# Minibinder mutations against a dual specificity phosphatase domain protein

The target was a dual specificity phosphatase catalytic domain-containing protein from Neopterygii.

Target sequence: MGNGVNKVLPGLYLGNFKDARDREQLARHNITHILSIHDSAAPLLQEMTYLCIPAADLPTQNLTQYFKESISFMHESRLKGEGCLVHCTGHG

Starting minibinder: EEEEEEEEEEEEEELKEVLREIIRATKELVKEMGPSEYFKIMMVEGALLVVAAKRVRIRERLVEILREAHQLPTFKEFIRRLREYAQ

Backbone model:
């Protein structure tokens, strides 16, 4: 039962789907970018910038095709001094 | 006890395979970043984070490795440390 985002590196967070919907927590951590890794991932919060990767059930090798895009996305928020949340919703 | 040890060995094997794949998959991306140690390291760190988000069984191990390696001052030392975990 994860309660809140896990800061992994400066400006980079891991969390779950509940964290990705929690406007107060996102604001508290200055998170403006959400990287969602899920087959049916779609933008949810209007004020956030999203990257949705349809790769929730794929092996690591299939994720590699998304690395460049994902890393660029994470760097966009960090260049602005803002946070990025990365999450993978399991069965949704 | 034997079941717990076997699960730990399988997890360790998964961690090594995943680390090897990340190192290999990011190699060309790192070259594209030019001379910047900061951006080269960030390319690999970003890949680790993406995989950690999906690979629940080894997520905590990947995050610990990422945090440890992030403290290293150069890409050469950073990637060497990851390769040590991948052996």
């Amino acid at each position: 039962m994860g309660n809140g985002v896990n800061k992994v590196l400066p400006g980079l967070y891991l969390g779950n789907f509940k964290d990705a919907r929690d406007r107060e927590q996102l604001a508290r951590h200055n998170i403006t970018h959400i990287l969602s890794i899920h087959d049916s991932a779609a933008p949810l919060l209007q004020e956030m910038t999203y990257l949705c990767i349809p790769a929730a059930d794929l092996p690591t090798q299939n994720l590699t095709q998304y690395f460049k895009e994902s890393i660029s996305f994470m760097h966009e928020s960090r260049l602005k001094g803002e946070g990025c949340l990365v999450h993978c919703t399991g069965h949704g | 006890e034997e079941e717990e040890e076997e699960e730990e060995e399988e997890e360790e094997e998964e961690l090594k395979e995943v680390l090897r794949e990340i190192i290999r998959a990011t190699k060309e991306l790192v070259k594209e970043m030019g001379p910047s140690e900061y951006f080269k390291i960030m390319m690999v760190e970003g890949a680790l984070l993406v995989v950690a988000a999906k690979r629940v069984r080894i997520r905590e191990r990947l995050v610990e490795i990422l945090r440890e390696a992030h403290q290293l001052p150069t890409f050469k030392e950073f990637i060497r440390r990851l390769r040590e975990y991948a052996q």

Every structure and binding outcome here was a prediction, with no experimental affinity measurement behind it.

## Design 1: Leu49 to Met, Val50 to Ala

Mutating the binder's Leu49 to Met and Val50 to Ala was predicted to diminish binding sharply relative to the baseline (the best design so far, here the starting one). In helix 2, Leu49 had nestled among target Val8, Leu12, Leu14, Met74 and Val86, while Val50 met target Leu63 and Phe67. The variant could not be placed reliably, perhaps because a flexible Met and a small Ala filled this hydrophobic surface poorly.

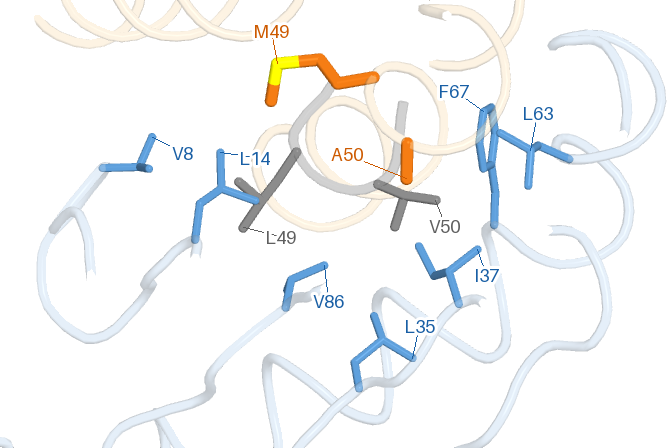
Leu49 to Met and Val50 to Ala on the earlier pose near target Val8, Leu14 and Phe67, with old side chains gray, new ones orange and target residues blue. These views use one predicted model apiece and draw its polar contacts as dashes; the description keeps to bonds found in a majority of the models.

## Design 2: Met42 to Tyr, Leu49 to Phe, Lys54 to Phe

These three helix 2 mutations were expected to hurt binding badly. The binder shifted, and Phe49 lay against target Ile37, Ile53, Leu63 and Tyr66, away from the leucine's site, which may have been too tight for a ring. Phe54 kept target Leu63 but lost the lysine's hydrogen bond to the target Ala55 backbone. Tyr42 retained target His75 and added Ile71.

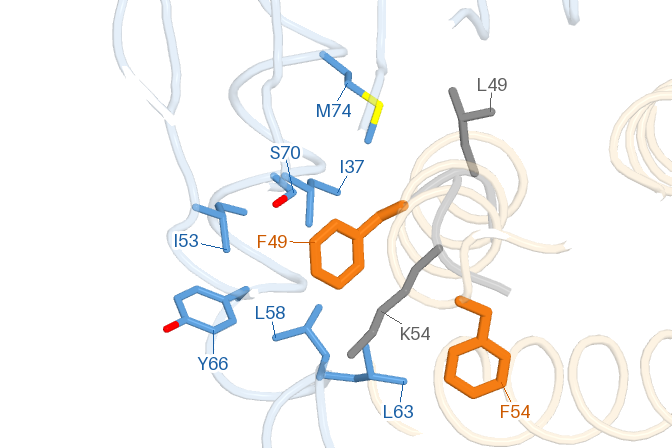
Leu49 to Phe and Lys54 to Phe, with target Ile37, Ile53, Leu63 and Tyr66.

## Design 3: Tyr38 to Met, Val63 to Ser, Arg67 to Leu

A large loss of binding was predicted for this trio, and no dependable complex emerged. Binder Tyr38 had only grazed target Arg78. In helix 3, however, Val63 and Arg67 had both covered target Val8, and Arg67 had hydrogen bonded to target Asn6 and the Lys7 backbone. A leucine side chain cannot make those bonds, and serine offers little nonpolar surface.

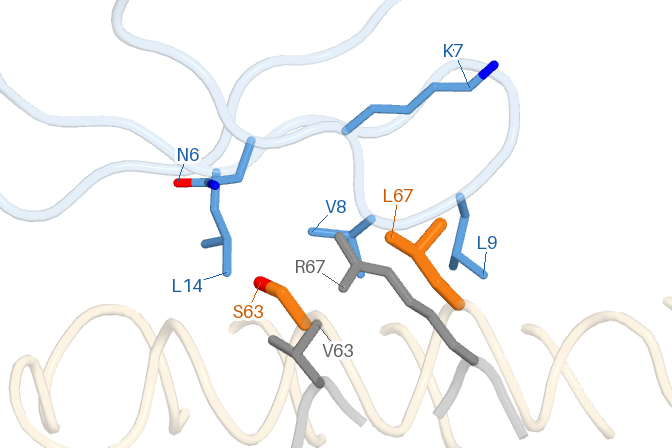
Arg67 to Leu and Val63 to Ser, with target Asn6, Lys7 and Val8.

## Design 4: Leu29 to Ser, Glu45 to Arg

Leu29 to Ser with Glu45 to Arg was expected to hurt considerably. Leu29, in binder helix 1, had rested on target Phe67 and Lys68, whereas the short, polar serine made no lasting contact. Arg45 still lay against target Leu9, as the glutamate had. The lost hydrophobic cover was a plausible cause, though the charge reversal could also have mattered.

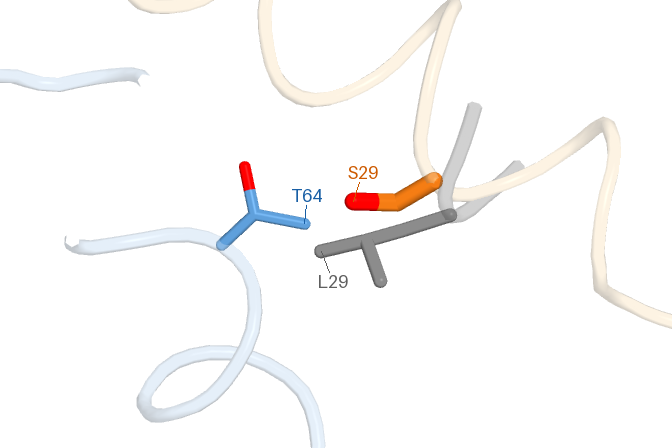
Leu29 to Ser near target Thr64, with the old binder laid onto the new pose.

## Design 5: Leu29 to Lys, Leu49 to Ile

Binding was predicted to diminish greatly with Lys at binder position 29 and Ile at 49. Lys29 left target Phe67 and only brushed Lys68, a like charge. Ile49 kept target Leu14, Met74 and Val86 but lost Val8 and Leu12, and the binder moved. Isoleucine branches closer to the backbone than leucine, so shape may have counted as well as hydrophobicity.

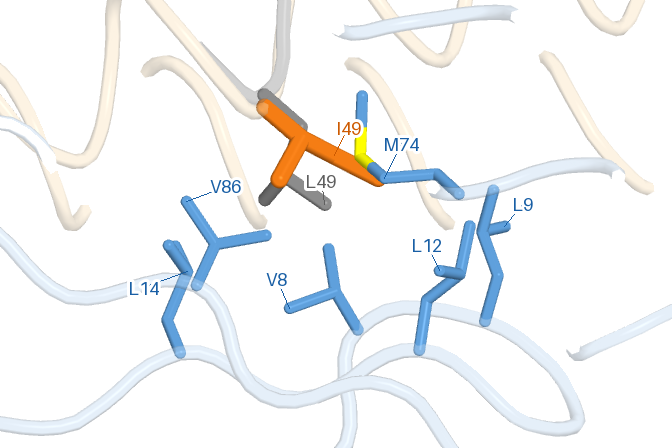
Leu49 to Ile, with target Val8, Leu12, Leu14, Met74 and Val86.

## Design 6: Met33 to Leu, Phe39 to Tyr, Lys54 to His

Together, these mutations were predicted to boost binding, and they entered the baseline. Binder Tyr39 settled against target His75, which the phenylalanine had only skimmed. His54 hydrogen bonded to the backbone of target Ala56 instead of Ala55, and traded target Leu58 for Gln61 while keeping Leu63. A compact ring able to hydrogen bond may have suited this loop.

Binder Arg55 also gained a backbone hydrogen bond and packing with target Pro59, while Glu21 lost target Thr60. Position 33 had no steady contact before or after. No single mutation could be credited.

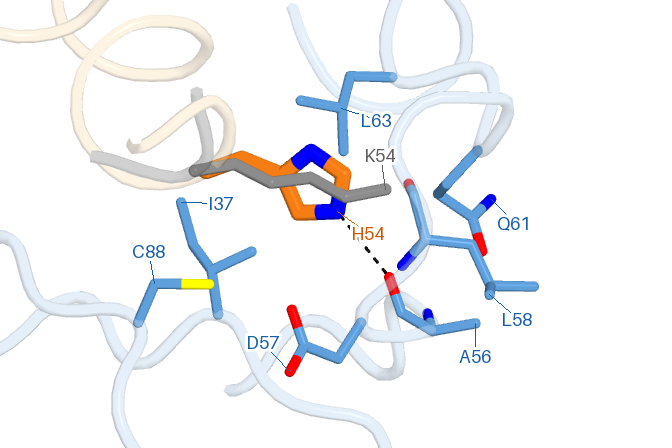
Lys54 to His, with target Ala56, Leu58, Gln61 and Leu63.

## Design 7: Arg59 to Met, Leu66 to Ile, Arg67 to Phe

This helix 3 combination was expected to hurt severely against the new baseline, and its placement was uncertain. Binder Arg59 had leaned on target Leu14, and Leu66 on target Val8 and Leu9. Phe67 in the binder could not reproduce the arginine's hydrogen bonds to target Asn6 and Lys7, suggesting that this strand needed polar partners as well as nonpolar cover.

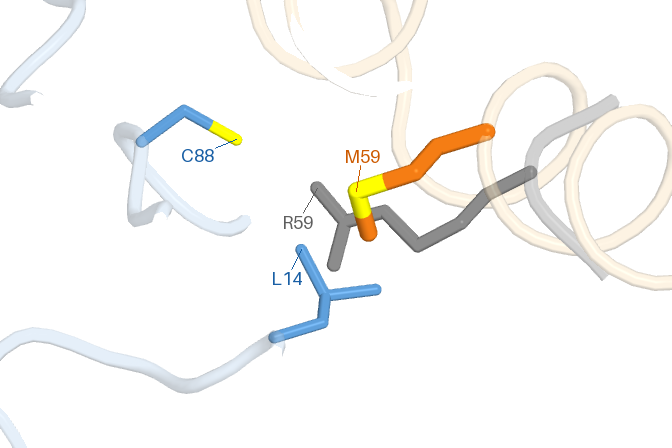
Arg59 to Met, with target Leu14 and Cys88.

## Design 8: Glu32 to Lys, Ala47 to Leu

Glu32 to Lys plus Ala47 to Leu was predicted to diminish binding steeply, leaving no trustworthy pose. Binder Glu32 had formed a salt bridge with target Lys68, which a lysine would be likely to repel. Binder Ala47 had sat against target Phe67, where leucine's branched end may have been hard to accommodate.

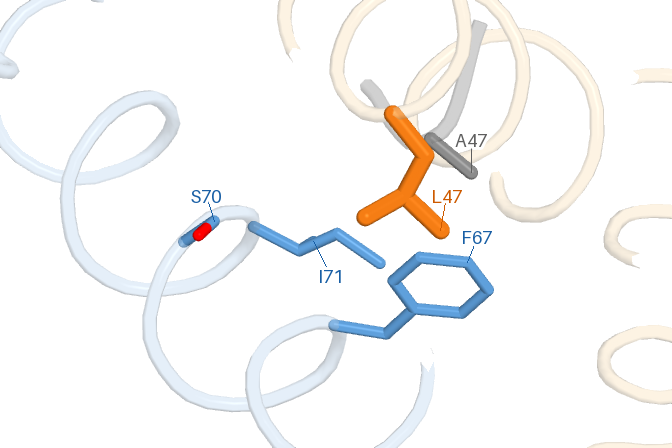
Ala47 to Leu, with target Phe67, Ser70 and Ile71.

## Design 9: Ala25 to Ile, His70 to Asn

The prediction for Ala25 to Ile and His70 to Asn was a large drop in binding. Ile25, in helix 1, kept target Phe67 but lost Thr64, and Asn70, in helix 3, gave up the histidine's contact with target Leu9. Binder Thr26, Tyr39 and Leu49 also lost contacts, hinting that the added bulk or the missing ring loosened the wider interface.

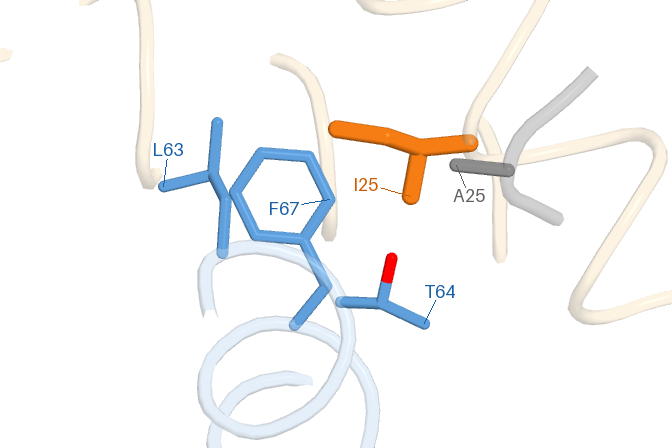
Ala25 to Ile, with target Leu63, Thr64 and Phe67.

## Design 10: Met42 to Ala, Ala53 to Glu

These two helix 2 mutations were expected to hurt a great deal, and the binder found no convincing position. Met42 had spanned target Ile71 and His75, a long reach for alanine. Ala53 had lightly touched target Leu14, Ile37, Val86 and Cys88, so glutamate probably brought a charge into hydrophobic surroundings.

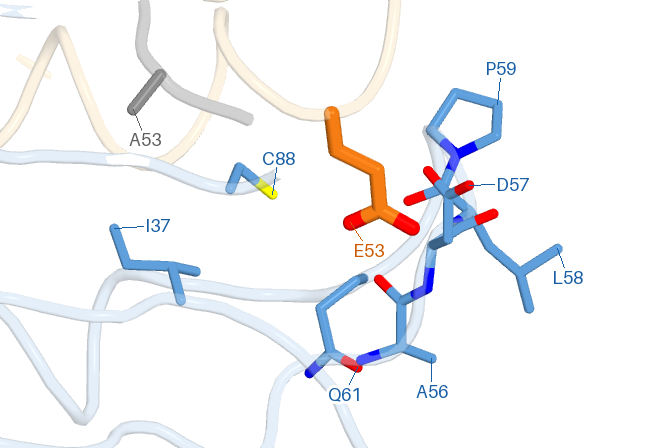
Ala53 to Glu on the earlier pose, near target Ile37, Ala56 and Cys88.

## Design 11: Ala47 to Leu, Arg67 to Tyr

Pairing Ala47 to Leu with Arg67 to Tyr was predicted to diminish binding heavily. The complex was too uncertain to read new contacts. Leucine may again have fitted awkwardly beside target Phe67, and tyrosine's hydroxyl is a poor copy of the guanidinium that had bonded to target Asn6 and Lys7.

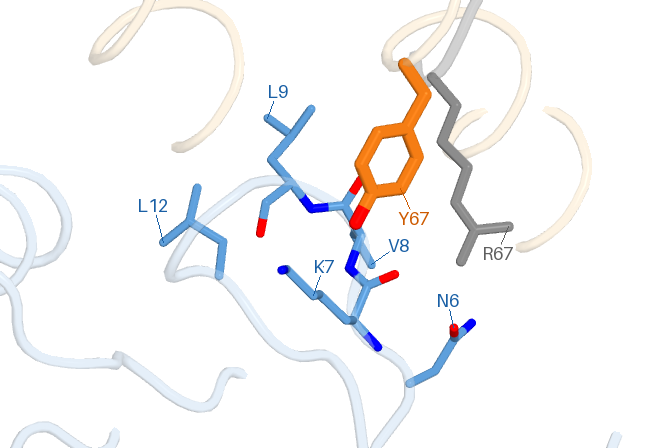
Arg67 to Tyr on the earlier pose, with target Asn6, Lys7 and Val8.

## Design 12: Ala25 to Leu, Val50 to Pro, Leu66 to Glu

Much weaker binding was expected from this set, which yielded no reliable pose. In the baseline, binder Val50 touched target Ile37, and proline there risked kinking helix 2. Glu66 put a charge where leucine had covered target Val8 and Leu9, while Leu25 added bulk beside target Thr64 and Phe67. Any of these could have been responsible.

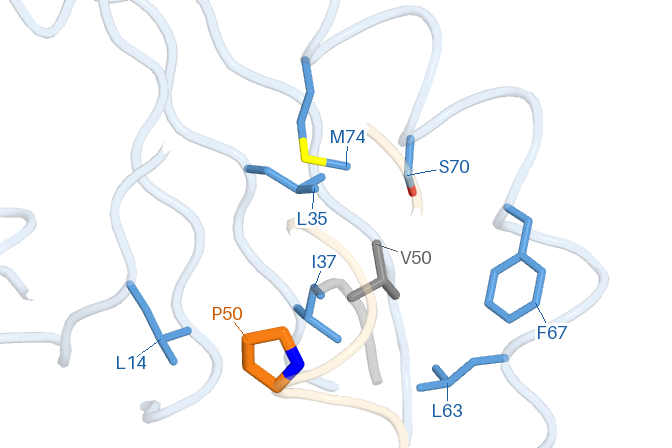
Val50 to Pro on the earlier pose, near target Ile37, Leu63 and Phe67.

## Design 13: Gly46 to Ala, Ala47 to Met

Gly46 to Ala with Ala47 to Met was predicted to boost binding, and both were carried into the baseline. Ala46 packed against target Ile71 and Met74, which glycine had scarcely reached, and alanine also favors a helix. Met47 kept target Phe67 and extended to Ile71. Its unbranched chain may have fitted where leucine's did not, although neither was tested alone.

Binder Glu45 gained a salt bridge with target Arg78, Tyr39 reached target Ile71, and Arg67 added a hydrogen bond to the target Val8 backbone. In binder helix 1, Ala25 lost target Thr64 and Thr26 lost target Phe67.

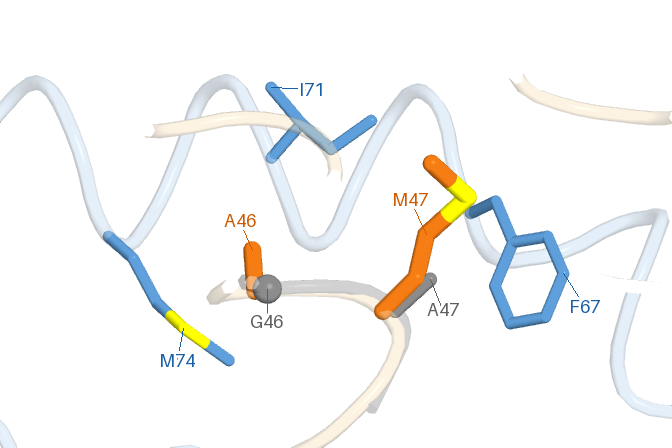
Ala47 to Met and Gly46 to Ala, with target Phe67, Ile71 and Met74.

## Design 14: Met42 to Gln, Arg55 to Asn

These mutations were predicted to leave binding about the same, and the baseline was kept. Binder Gln42 lost methionine's contact with target Ile71, but hydrogen bonded to His75 and stayed against Arg78. Asn55, in a binder loop, let go of target Pro59. New packing by binder Ile22, Val51 and His54 may have offset the losses.

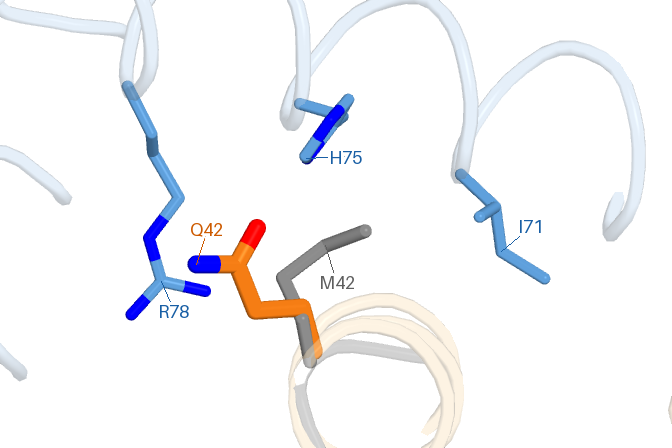
Met42 to Gln, with target Ile71, His75 and Arg78.

## Design 15: Arg59 to Leu, Val63 to Thr, Leu66 to Ile

Altering these three helix 3 residues was expected to hurt markedly, with no credible complex remaining. The originals had covered target Leu14, Val8 and Leu9. Leu59 shortened the reach, Thr63 introduced a hydroxyl and Ile66 moved a branch, so this surface may have been sensitive to modest changes even with binder Arg67 intact.

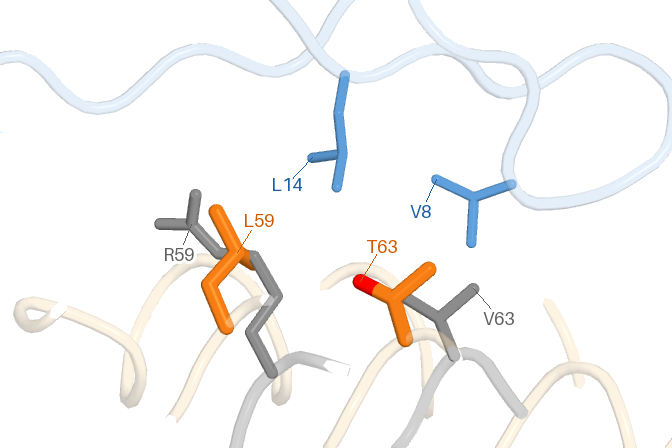
Arg59 to Leu and Val63 to Thr, with target Val8 and Leu14.

## Design 16: Glu21 to Asp, Glu32 to Arg, Tyr39 to Arg

For this combination, binding was predicted to diminish drastically, and the pose was unresolved. Binder Glu21 had hydrogen bonded to target Thr64, possibly beyond aspartate's reach. Arg32 set a positive charge opposite target Lys68, removing the basis for the salt bridge. Arg39 replaced the ring that had lain on target Ile71 and His75.

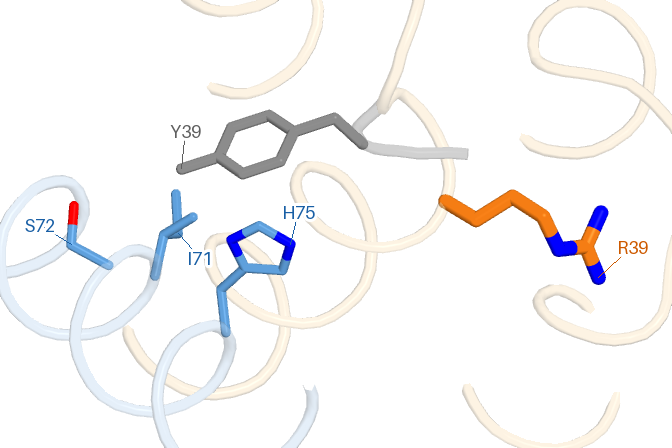
Tyr39 to Arg on the earlier pose, with target Ile71, Ser72 and His75.

## Design 17: Glu3 to Gly, Glu8 to Leu

Glu3 to Gly and Glu8 to Leu, early in binder helix 1, were expected to hurt binding substantially. The variant could not be positioned with confidence, yet neither glutamate had held a steady target contact. The contacts did not explain this result.

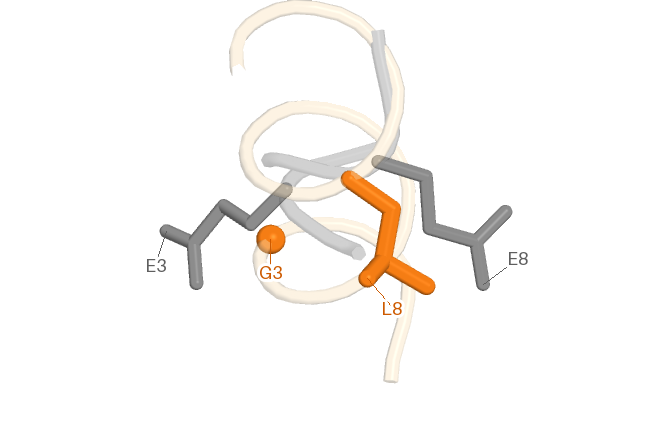
Glu3 to Gly and Glu8 to Leu on the earlier pose, with no target residue close enough to draw.

## Design 18: Leu49 to Met, Leu66 to Ser

Replacing binder Leu49 with Met and Leu66 with Ser was predicted to diminish binding by a wide margin. Met49 lost target Leu12 and Val86 and only skimmed Val8 and Leu14. Ser66 lost target Leu9 and hardly met Val8. The binder shifted, and its Leu29, Tyr39 and Met42 shed contacts, suggesting that the leucines had helped anchor the whole interface.

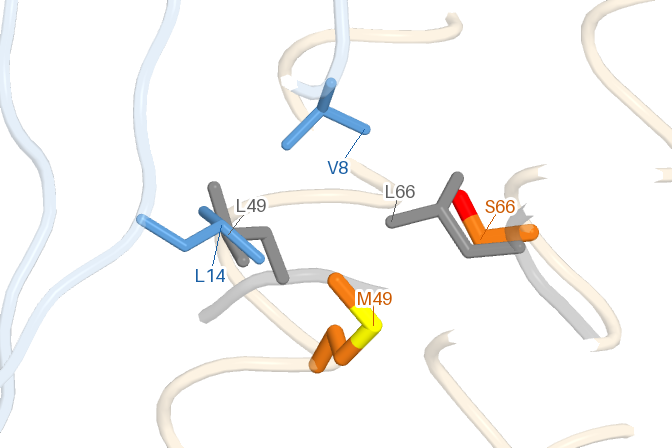
Leu49 to Met and Leu66 to Ser near target Val8 and Leu14, with the old binder laid onto the new pose.

## The resulting binder

Design 13 was the best overall, with a confidently modelled interface and far better predicted binding than the start. It carried Met33 to Leu, Phe39 to Tyr, Gly46 to Ala, Ala47 to Met and Lys54 to His.

Final sequence: EEEEEEEEEEEEEELKEVLREIIRATKELVKELGPSEYYKIMMVEAMLLVVAAHRVRIRERLVEILREAHQLPTFKEFIRRLREYAQ

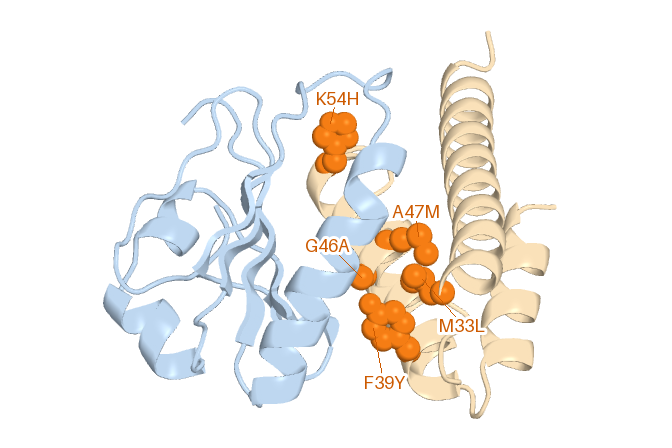
The whole final complex, with the target pale blue, the binder pale orange and side chains that differ from the start as orange spheres.

## What the target wanted from a binder

The predictions favored close hydrophobic cover of two target surfaces. On the strands bearing target Val8, Leu9, Leu12, Leu14 and Val86, that meant binder Leu49 and Leu66, supported by Ala53, Arg59, Val63 and His70. On the helix bearing target Phe67, Ile71, Met74 and His75, it meant small Ala25 and Ala46, flexible Met47 and aromatic Tyr39.

Favored polar pairings were binder Glu32 with target Lys68, Glu45 with target Arg78, Arg67 with target Asn6 and the adjoining backbone, and His54 with the target Ala56 backbone. Binder positions 42 and 55 tolerated Gln and Asn together.

Because mutations always came in groups, the warnings for individual positions were inferences. The predictions argued against replacing binder Leu29, Leu49, Leu66 or Arg67, reversing the charge at 32 or 45, enlarging 25, and placing leucine at 47, proline at 50 or glutamate at 53.